# Editing a minibinder against a DUF5615 domain-containing protein

The target is a DUF5615 domain-containing protein from Acidobacteriota.

Target sequence: MIVLDEQLNDAQIARDIARWYKGAVINILQLRPHTRIFDDAIPTLLRTIKQPIFVTINYTDFWKVAPASNNYCIICFKLSANEMYLISELLRRVFSLEEFRTKRSRMGAVVSVRGKSLQTYRAS

Starting binder: MFEATLRESERVIRRYEGRPELRGLVNDLREQLEEAKAGEGPEAEYIIILRTIIDLIRSYAAQ

Predicted structure:
């Protein structure tokens, strides 16, 4: 299951990902539709889903801030709001990398994607 | 409670598998149901996981 951060609520983003991804693509607001979800509650909420991949452009609030856990994967894209249309293509490229090819291999990682640069920290 | 959750998962799959907009959620429910039946983890964890996906499917279907 791919879980998009709340700012990624454009249906076209989810539709573009669904063209190549067979699992569910949801927005995190769909887990708590009546409440605002603060960033520090996101790791707890992700534990209710089996092996979710959380995708965000809120780079500074997640990269080197979010705890790595084997219960989820977090992918932080360094993109502006007008670049959100690139997420499906960039996410597909990350999933094609050997380190991230399977749902299991993604778990425990917090990933930074900045242009051509990819960095990762992992749970131990 | 576990067997009841497995049966409900099977009913939800049959009811919604023909809905294109729910395909990803139904695929995830089917995958987690098969893992639960195979005993790949604690039953209490799978009750929560399966319930979460069922509730998502029903929420989308009610729109």
């Amino acid at each position: 299951m791919i879980v998009l951060d709340e700012q990624l609520n454009d249906a076209q983003i989810a539709r573009d990902i669904a063209r190549w991804y067979k699992g569910a693509v949801i927005n995190i607001l769909q887990l708590r539709p009546h409440t605002r979800i603060f960033d520090d509650a996101i790791p707890t909420l992700l534990r209710t889903i089996k092996q979710p991949i959380f995708v965000t452009i809120n780079y500074t609030d997640f990269w080197k801030v979010a705890p790595a856990s084997n219960n989820y994967c977090i992918i932080c894209f360094k993109l502006s709001a007008n670049e959100m249309y690139l997420i499906s293509e960039l996410l597909r490229r990350v999933f094609s990398l050997e380190e991230f090819r399977t749902k299991r291999s993604r778990m425990g990682a917090v990933v930074s994607v900045r242009g051509k640069s990819l960095q990762t920290y992992r749970a131990s | 409670m576990f067997e009841a959750t497995l049966r409900e998962s099977e009913r939800v799959i049959r009811r919604y598998e023909g809905r294109p907009e729910l395909r990803g959620l139904v695929n995830d429910l089917r995958e987690q149901l098969e893992e639960a039946k195979a005993g790949e983890g604690p039953e209490a964890e799978y009750i929560i996981i399966l319930r979460t996906i069922i509730d998502l499917i029903r929420s989308y279907a009610a729109q």

All structures here are computed, and each effect on binding is a model's judgment of the interface rather than a measurement.

## Y60M

Binder Y60, in helix 3, lies against the target's Q30 and hydrogen bonds to it. With methionine there, predicted binding is stronger, and the edit is carried forward. M60 only grazes Q30, so the hydrogen bond appears dispensable, though the contacts don't explain why the swap helps.

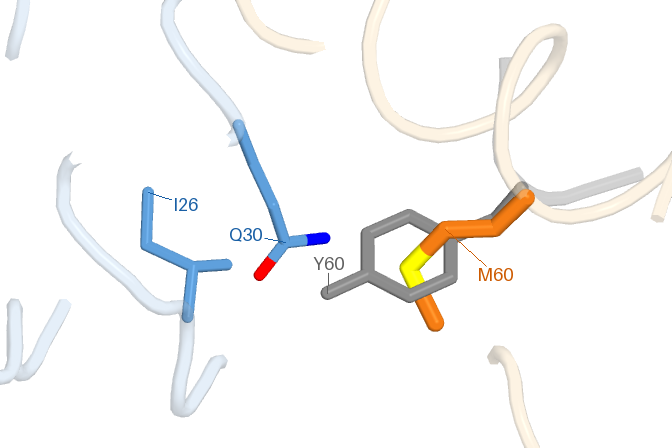
Y60M near target I26 and Q30, with the old side chain in gray, the new one in orange and target residues in blue. In every panel, a dashed line is a polar contact in that particular model; the description keeps to bonds found in a majority of the models.

## D28S

In helix 2, binder D28 rests on target G23 and A24 and hydrogen bonds to the A24 backbone. Serine sends computed binding sharply down from the best design so far. The model cannot place this binder with confidence, so there are no new contacts to trust. Serine may be too short to reach the backbone as aspartate does.

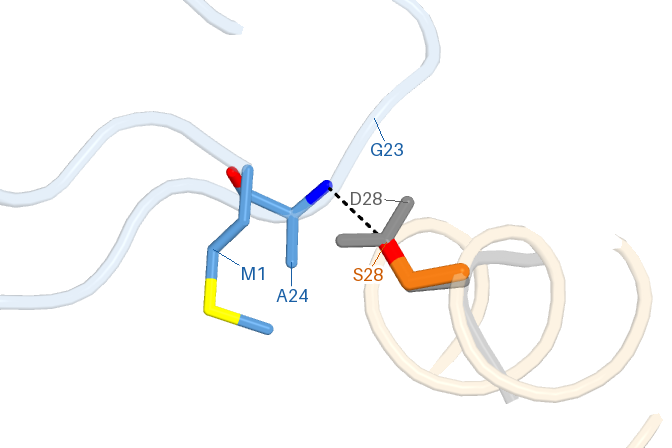
D28S with target M1, G23 and A24.

## L25I

Binder L25, also in helix 2, sits against target A24. The isoleucine version is much less likely to bind, by the model, and again has no reliable pose. Isoleucine is as greasy as leucine but branches right next to the backbone, which may suit this helix or its fit against A24 poorly.

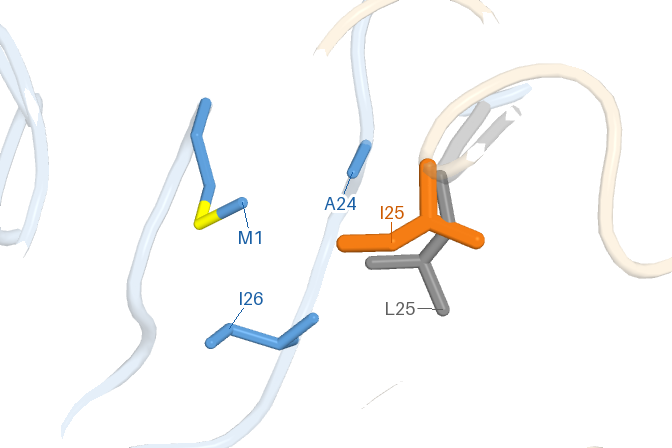
L25I with target M1, A24 and I26.

## Q32D

Binder Q32 leans on K50, in a target loop. Swapping in aspartate brings a large predicted gain, making this the best design so far. D32 still touches K50, and binder D28 and I53 both pick up contact with target M1. A negative charge plausibly suits the neighboring lysine, although no salt bridge appears, and the shorter side chain may let the binder settle closer.

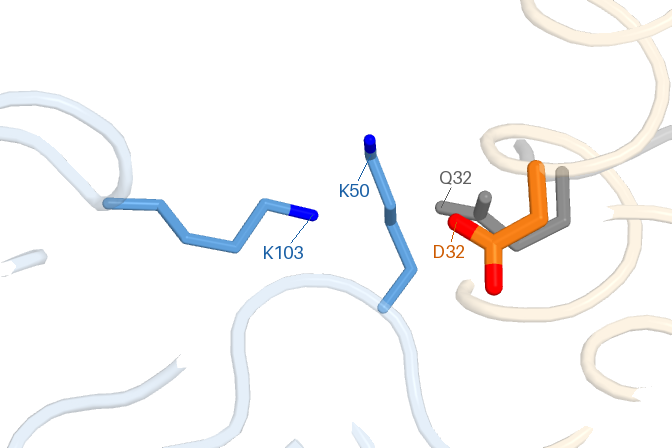
Q32D with target K50 and K103.

## D28N

Binder D28 now touches target M1 and G23 while hydrogen bonding to the A24 backbone. Asparagine is predicted to diminish binding, so aspartate stays. N28 keeps the hydrogen bond and the M1 contact but loses G23. Since the two side chains are nearly the same size, the charge or the exact fit probably matters.

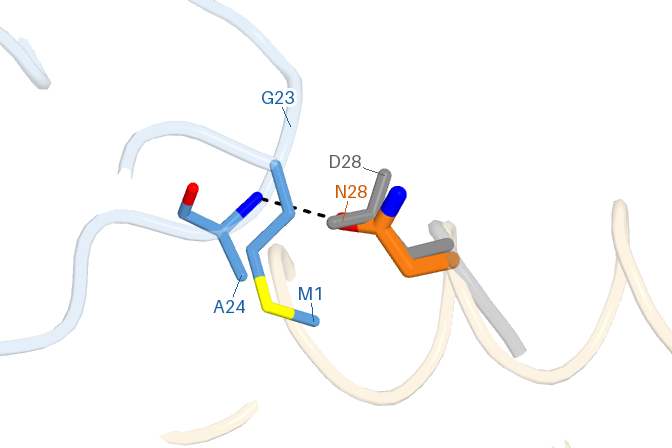
D28N with target M1, G23 and A24.

## L25Y

Here tyrosine replaces the binder leucine that contacts target A24. Predicted binding is about level with the best design so far, and leucine is retained. Y25 touches A24 and extends to I26 on a target strand. There seems to be room for a ring, but the added contact brings no net benefit.

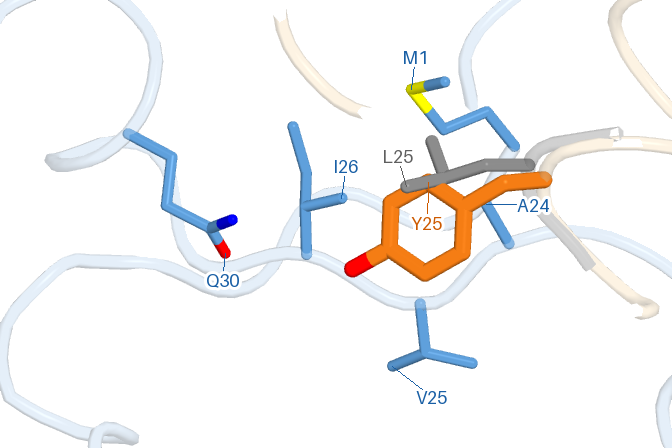
L25Y with target M1, A24, V25, I26 and Q30.

## T52S

Binder T52, in helix 3, hydrogen bonds to the backbone of target T48. Trimming it to serine produces a large predicted loss.

S52 hardly reaches T48, and other contacts disappear too: binder I48 with target T48, binder I53 with target M1, and binder L56 with target Q30. Binder D32 gains a salt bridge to target K103, which doesn't make up the difference. Serine still has a hydroxyl, so threonine's methyl group probably helps hold that hydroxyl, and the helix, in position.

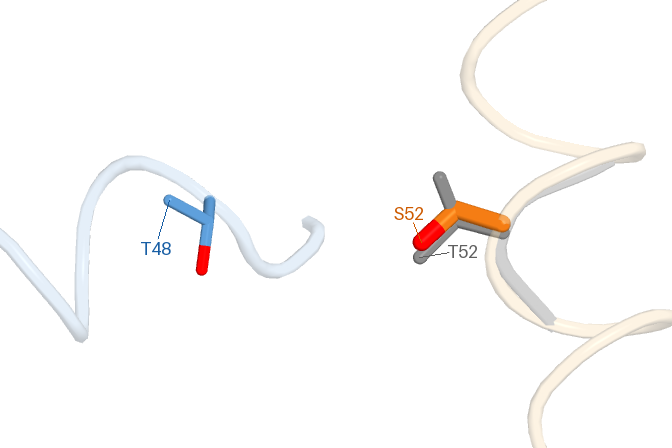
T52S with target T48, the old binder being overlaid on the new pose.

## L25F

This design puts phenylalanine in place of binder L25, against target A24. Computed binding goes down, and the edit is dropped. F25 touches A24 and I26 just as tyrosine does, so the contacts don't separate the two outcomes. Tyrosine's hydroxyl may make a ring easier to tolerate if its tip faces solvent.

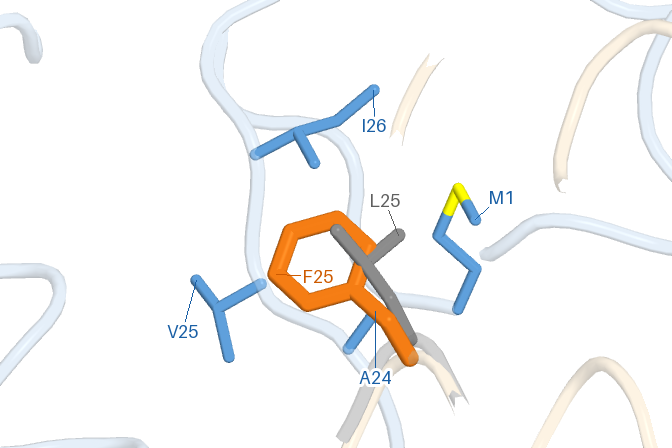
L25F with target M1, A24, V25 and I26.

## D28E

Glutamate lengthens binder D28, which contacts target M1, G23 and the A24 backbone, while preserving its charge. Predicted binding is weaker than for the best design so far.

E28 touches target M1, G23 and A24, hydrogen bonds to the M1 and A24 backbones, and forms a salt bridge with K103. However, binder G24 loses its backbone hydrogen bond to target A24. The longer side chain may win its contacts by disturbing that close approach. Taken with the serine and asparagine results, this suggests that position 28 needs both aspartate's length and its charge.

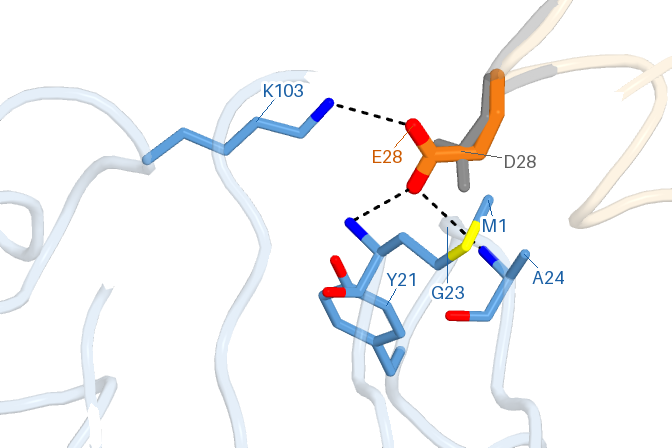
D28E with target M1, Y21, G23, A24 and K103.

## E45V

Binder E45, in helix 3, only brushes target R47. With valine, the binder is less likely to bind, by the model. V45 makes no lasting contact with the target. Glutamate may offer a loose attraction to the arginine even without a salt bridge, and valine is also a poorer helix former.

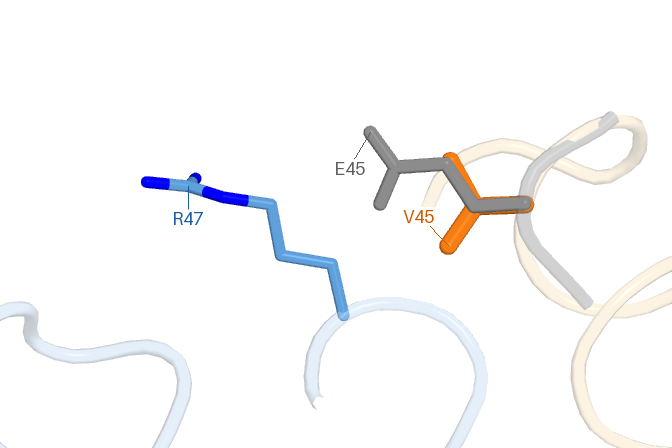
E45V with target R47.

## I48F

Binder I48 lies against target T48. Enlarging it to phenylalanine is predicted to diminish binding greatly. F48 still touches T48, but binder I53 and L56 both lose target M1. The bulky ring probably shifts helix 3 enough to spoil packing farther along.

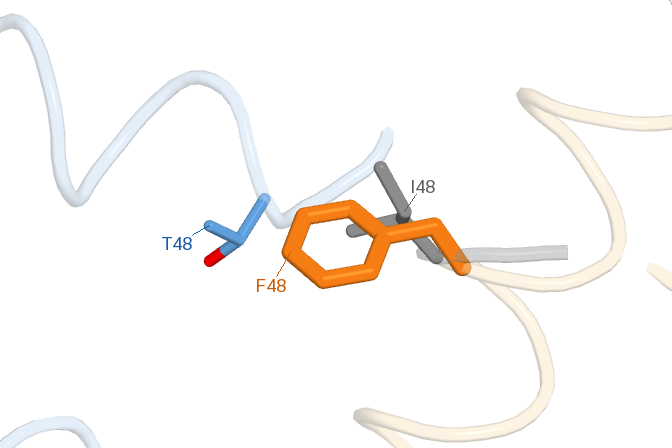
I48F with target T48.

## E45Y

Tyrosine now takes the place of binder E45 and its faint contact with target R47. The result is a predicted loss, so glutamate remains.

Y45 lies against target K50, which also gains contact with binder Y46 and a salt bridge with binder E35. Binder I49 meets the target's own I49 as well. These additions don't explain a decline, but valine and tyrosine both remove a negative charge near R47, which may be the shared cost.

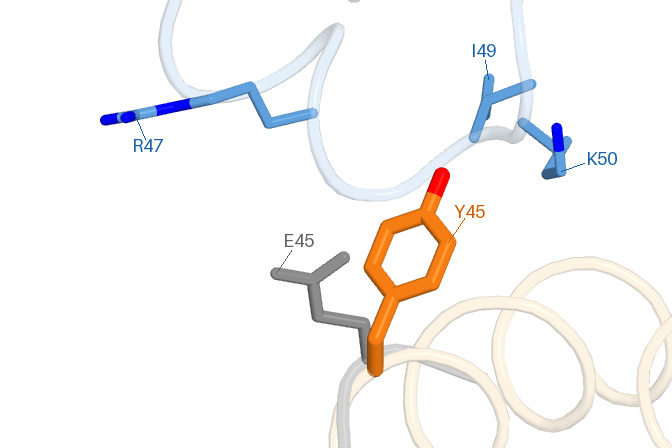
E45Y with target R47, I49 and K50.

## I53T

Binder I53, in helix 3, makes a nonpolar contact with target M1. Computed binding falls with threonine, and isoleucine stays. T53 scarcely touches M1, probably because a smaller, more polar side chain covers the methionine less well.

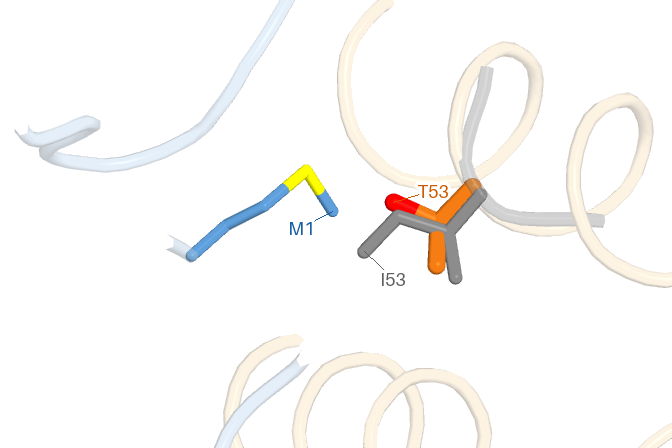
I53T with target M1.

## G24I

Binder G24 forms a backbone-to-backbone hydrogen bond with target A24. Putting isoleucine here makes predicted binding much weaker.

I24 touches target G23 and A24, but the hydrogen bond is gone. Binder N27 also loses its bond to the target's K22 backbone, and binder D28 comes away from target M1 and G23. A new salt bridge from binder E35 to target K50 doesn't compensate. Having no side chain likely lets glycine bring helix 2 right up to this loop, whereas isoleucine acts as a wedge.

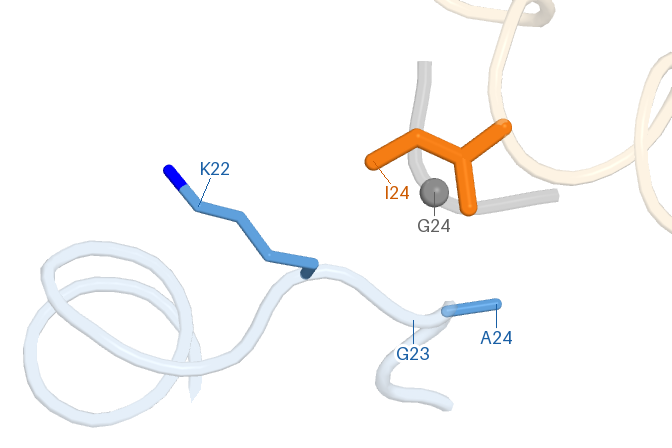
G24I with target K22, G23 and A24.

## I49Y

Binder I49 contacts target K50. Tyrosine is predicted to boost binding, and this becomes the best design so far. Y49 spreads across target T48, I49 and K50. Its broad ring seems well suited to covering this stretch, including the nonpolar stem of the lysine.

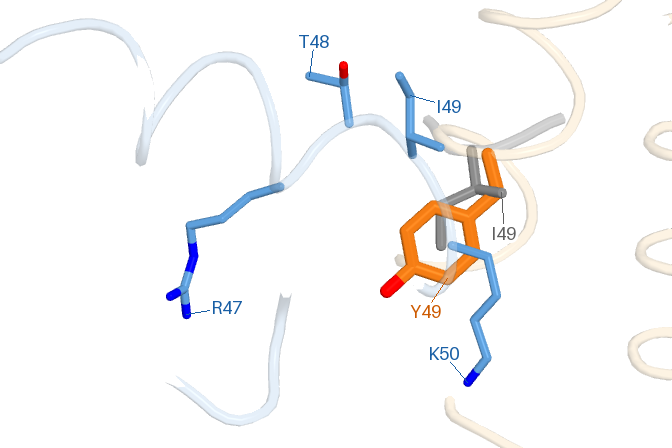
I49Y with target R47, T48, I49 and K50.

## Y46D

In the best design so far, binder Y46 hydrogen bonds to target K50. Aspartate leaves computed binding essentially unchanged, so the edit is not kept. D46 and binder E35 both form salt bridges with K50, and binder L56 gains contact with target L31. Exchanging a hydrogen bond for charge pairs may be an even trade at a lysine that already has the binder's D32 nearby.

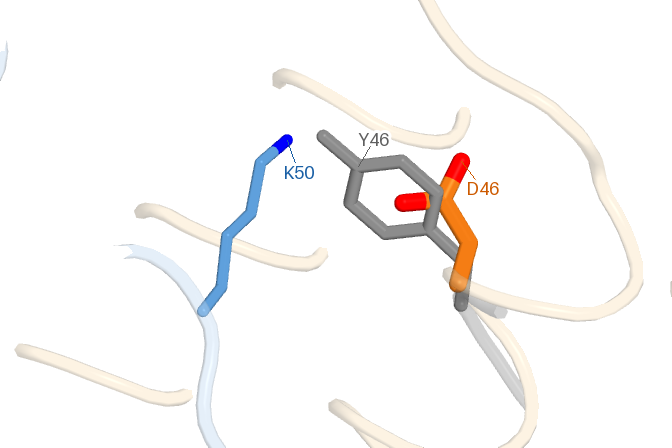
Y46D with target K50.

## The final design

The best design overall carries Y60M, Q32D and I49Y. Its predicted binding is much stronger than the starting binder's, and the model is confident in its interface.

Final binder: MFEATLRESERVIRRYEGRPELRGLVNDLREDLEEAKAGEGPEAEYIIYLRTIIDLIRSMAAQ

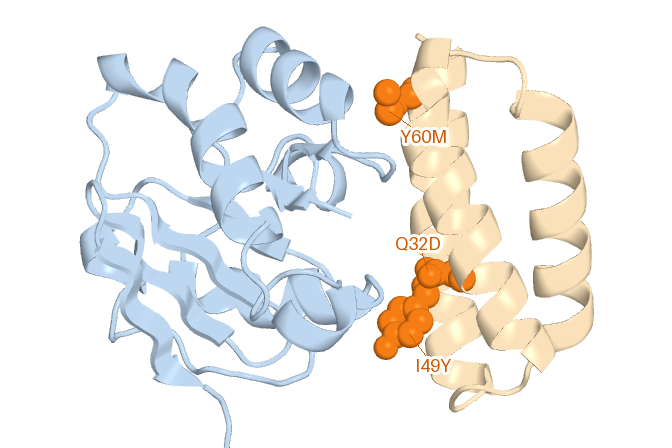
The whole final complex, with the target in pale blue, the binder in pale orange and the side chains that differ from the start as orange spheres.

## What this target wants from a binder

Along the target's K22–A24 loop, the predictions favor a close fit built on backbone hydrogen bonds from the binder's G24, N27 and D28. Keep glycine at 24 and aspartate at 28, since every replacement tried is a predicted loss. Binder position 25 takes leucine or tyrosine, while isoleucine and phenylalanine fare worse.

Near the target's basic residues, the model favors acidic partners: binder D32 beside K50 and E45 near R47. Binder E31 also pairs with target K103, though it is never varied. Binder position 46 can meet K50 with either tyrosine or aspartate.

On helix 3, the predictions favor tyrosine at 49 to cover target T48–K50, threonine at 52 to bond to the T48 backbone, and isoleucine at 48 and 53 against target T48 and M1, respectively. Binder L56, also untested, adds packing with target M1, I26 and Q30. Methionine is preferred over tyrosine at binder position 60.

Avoid bulk at binder positions 24 and 48, and avoid shrinking 52 or 53. Be wary of chasing extra contacts, too: several designs add a salt bridge while losing a backbone hydrogen bond, and their predicted binding is weaker.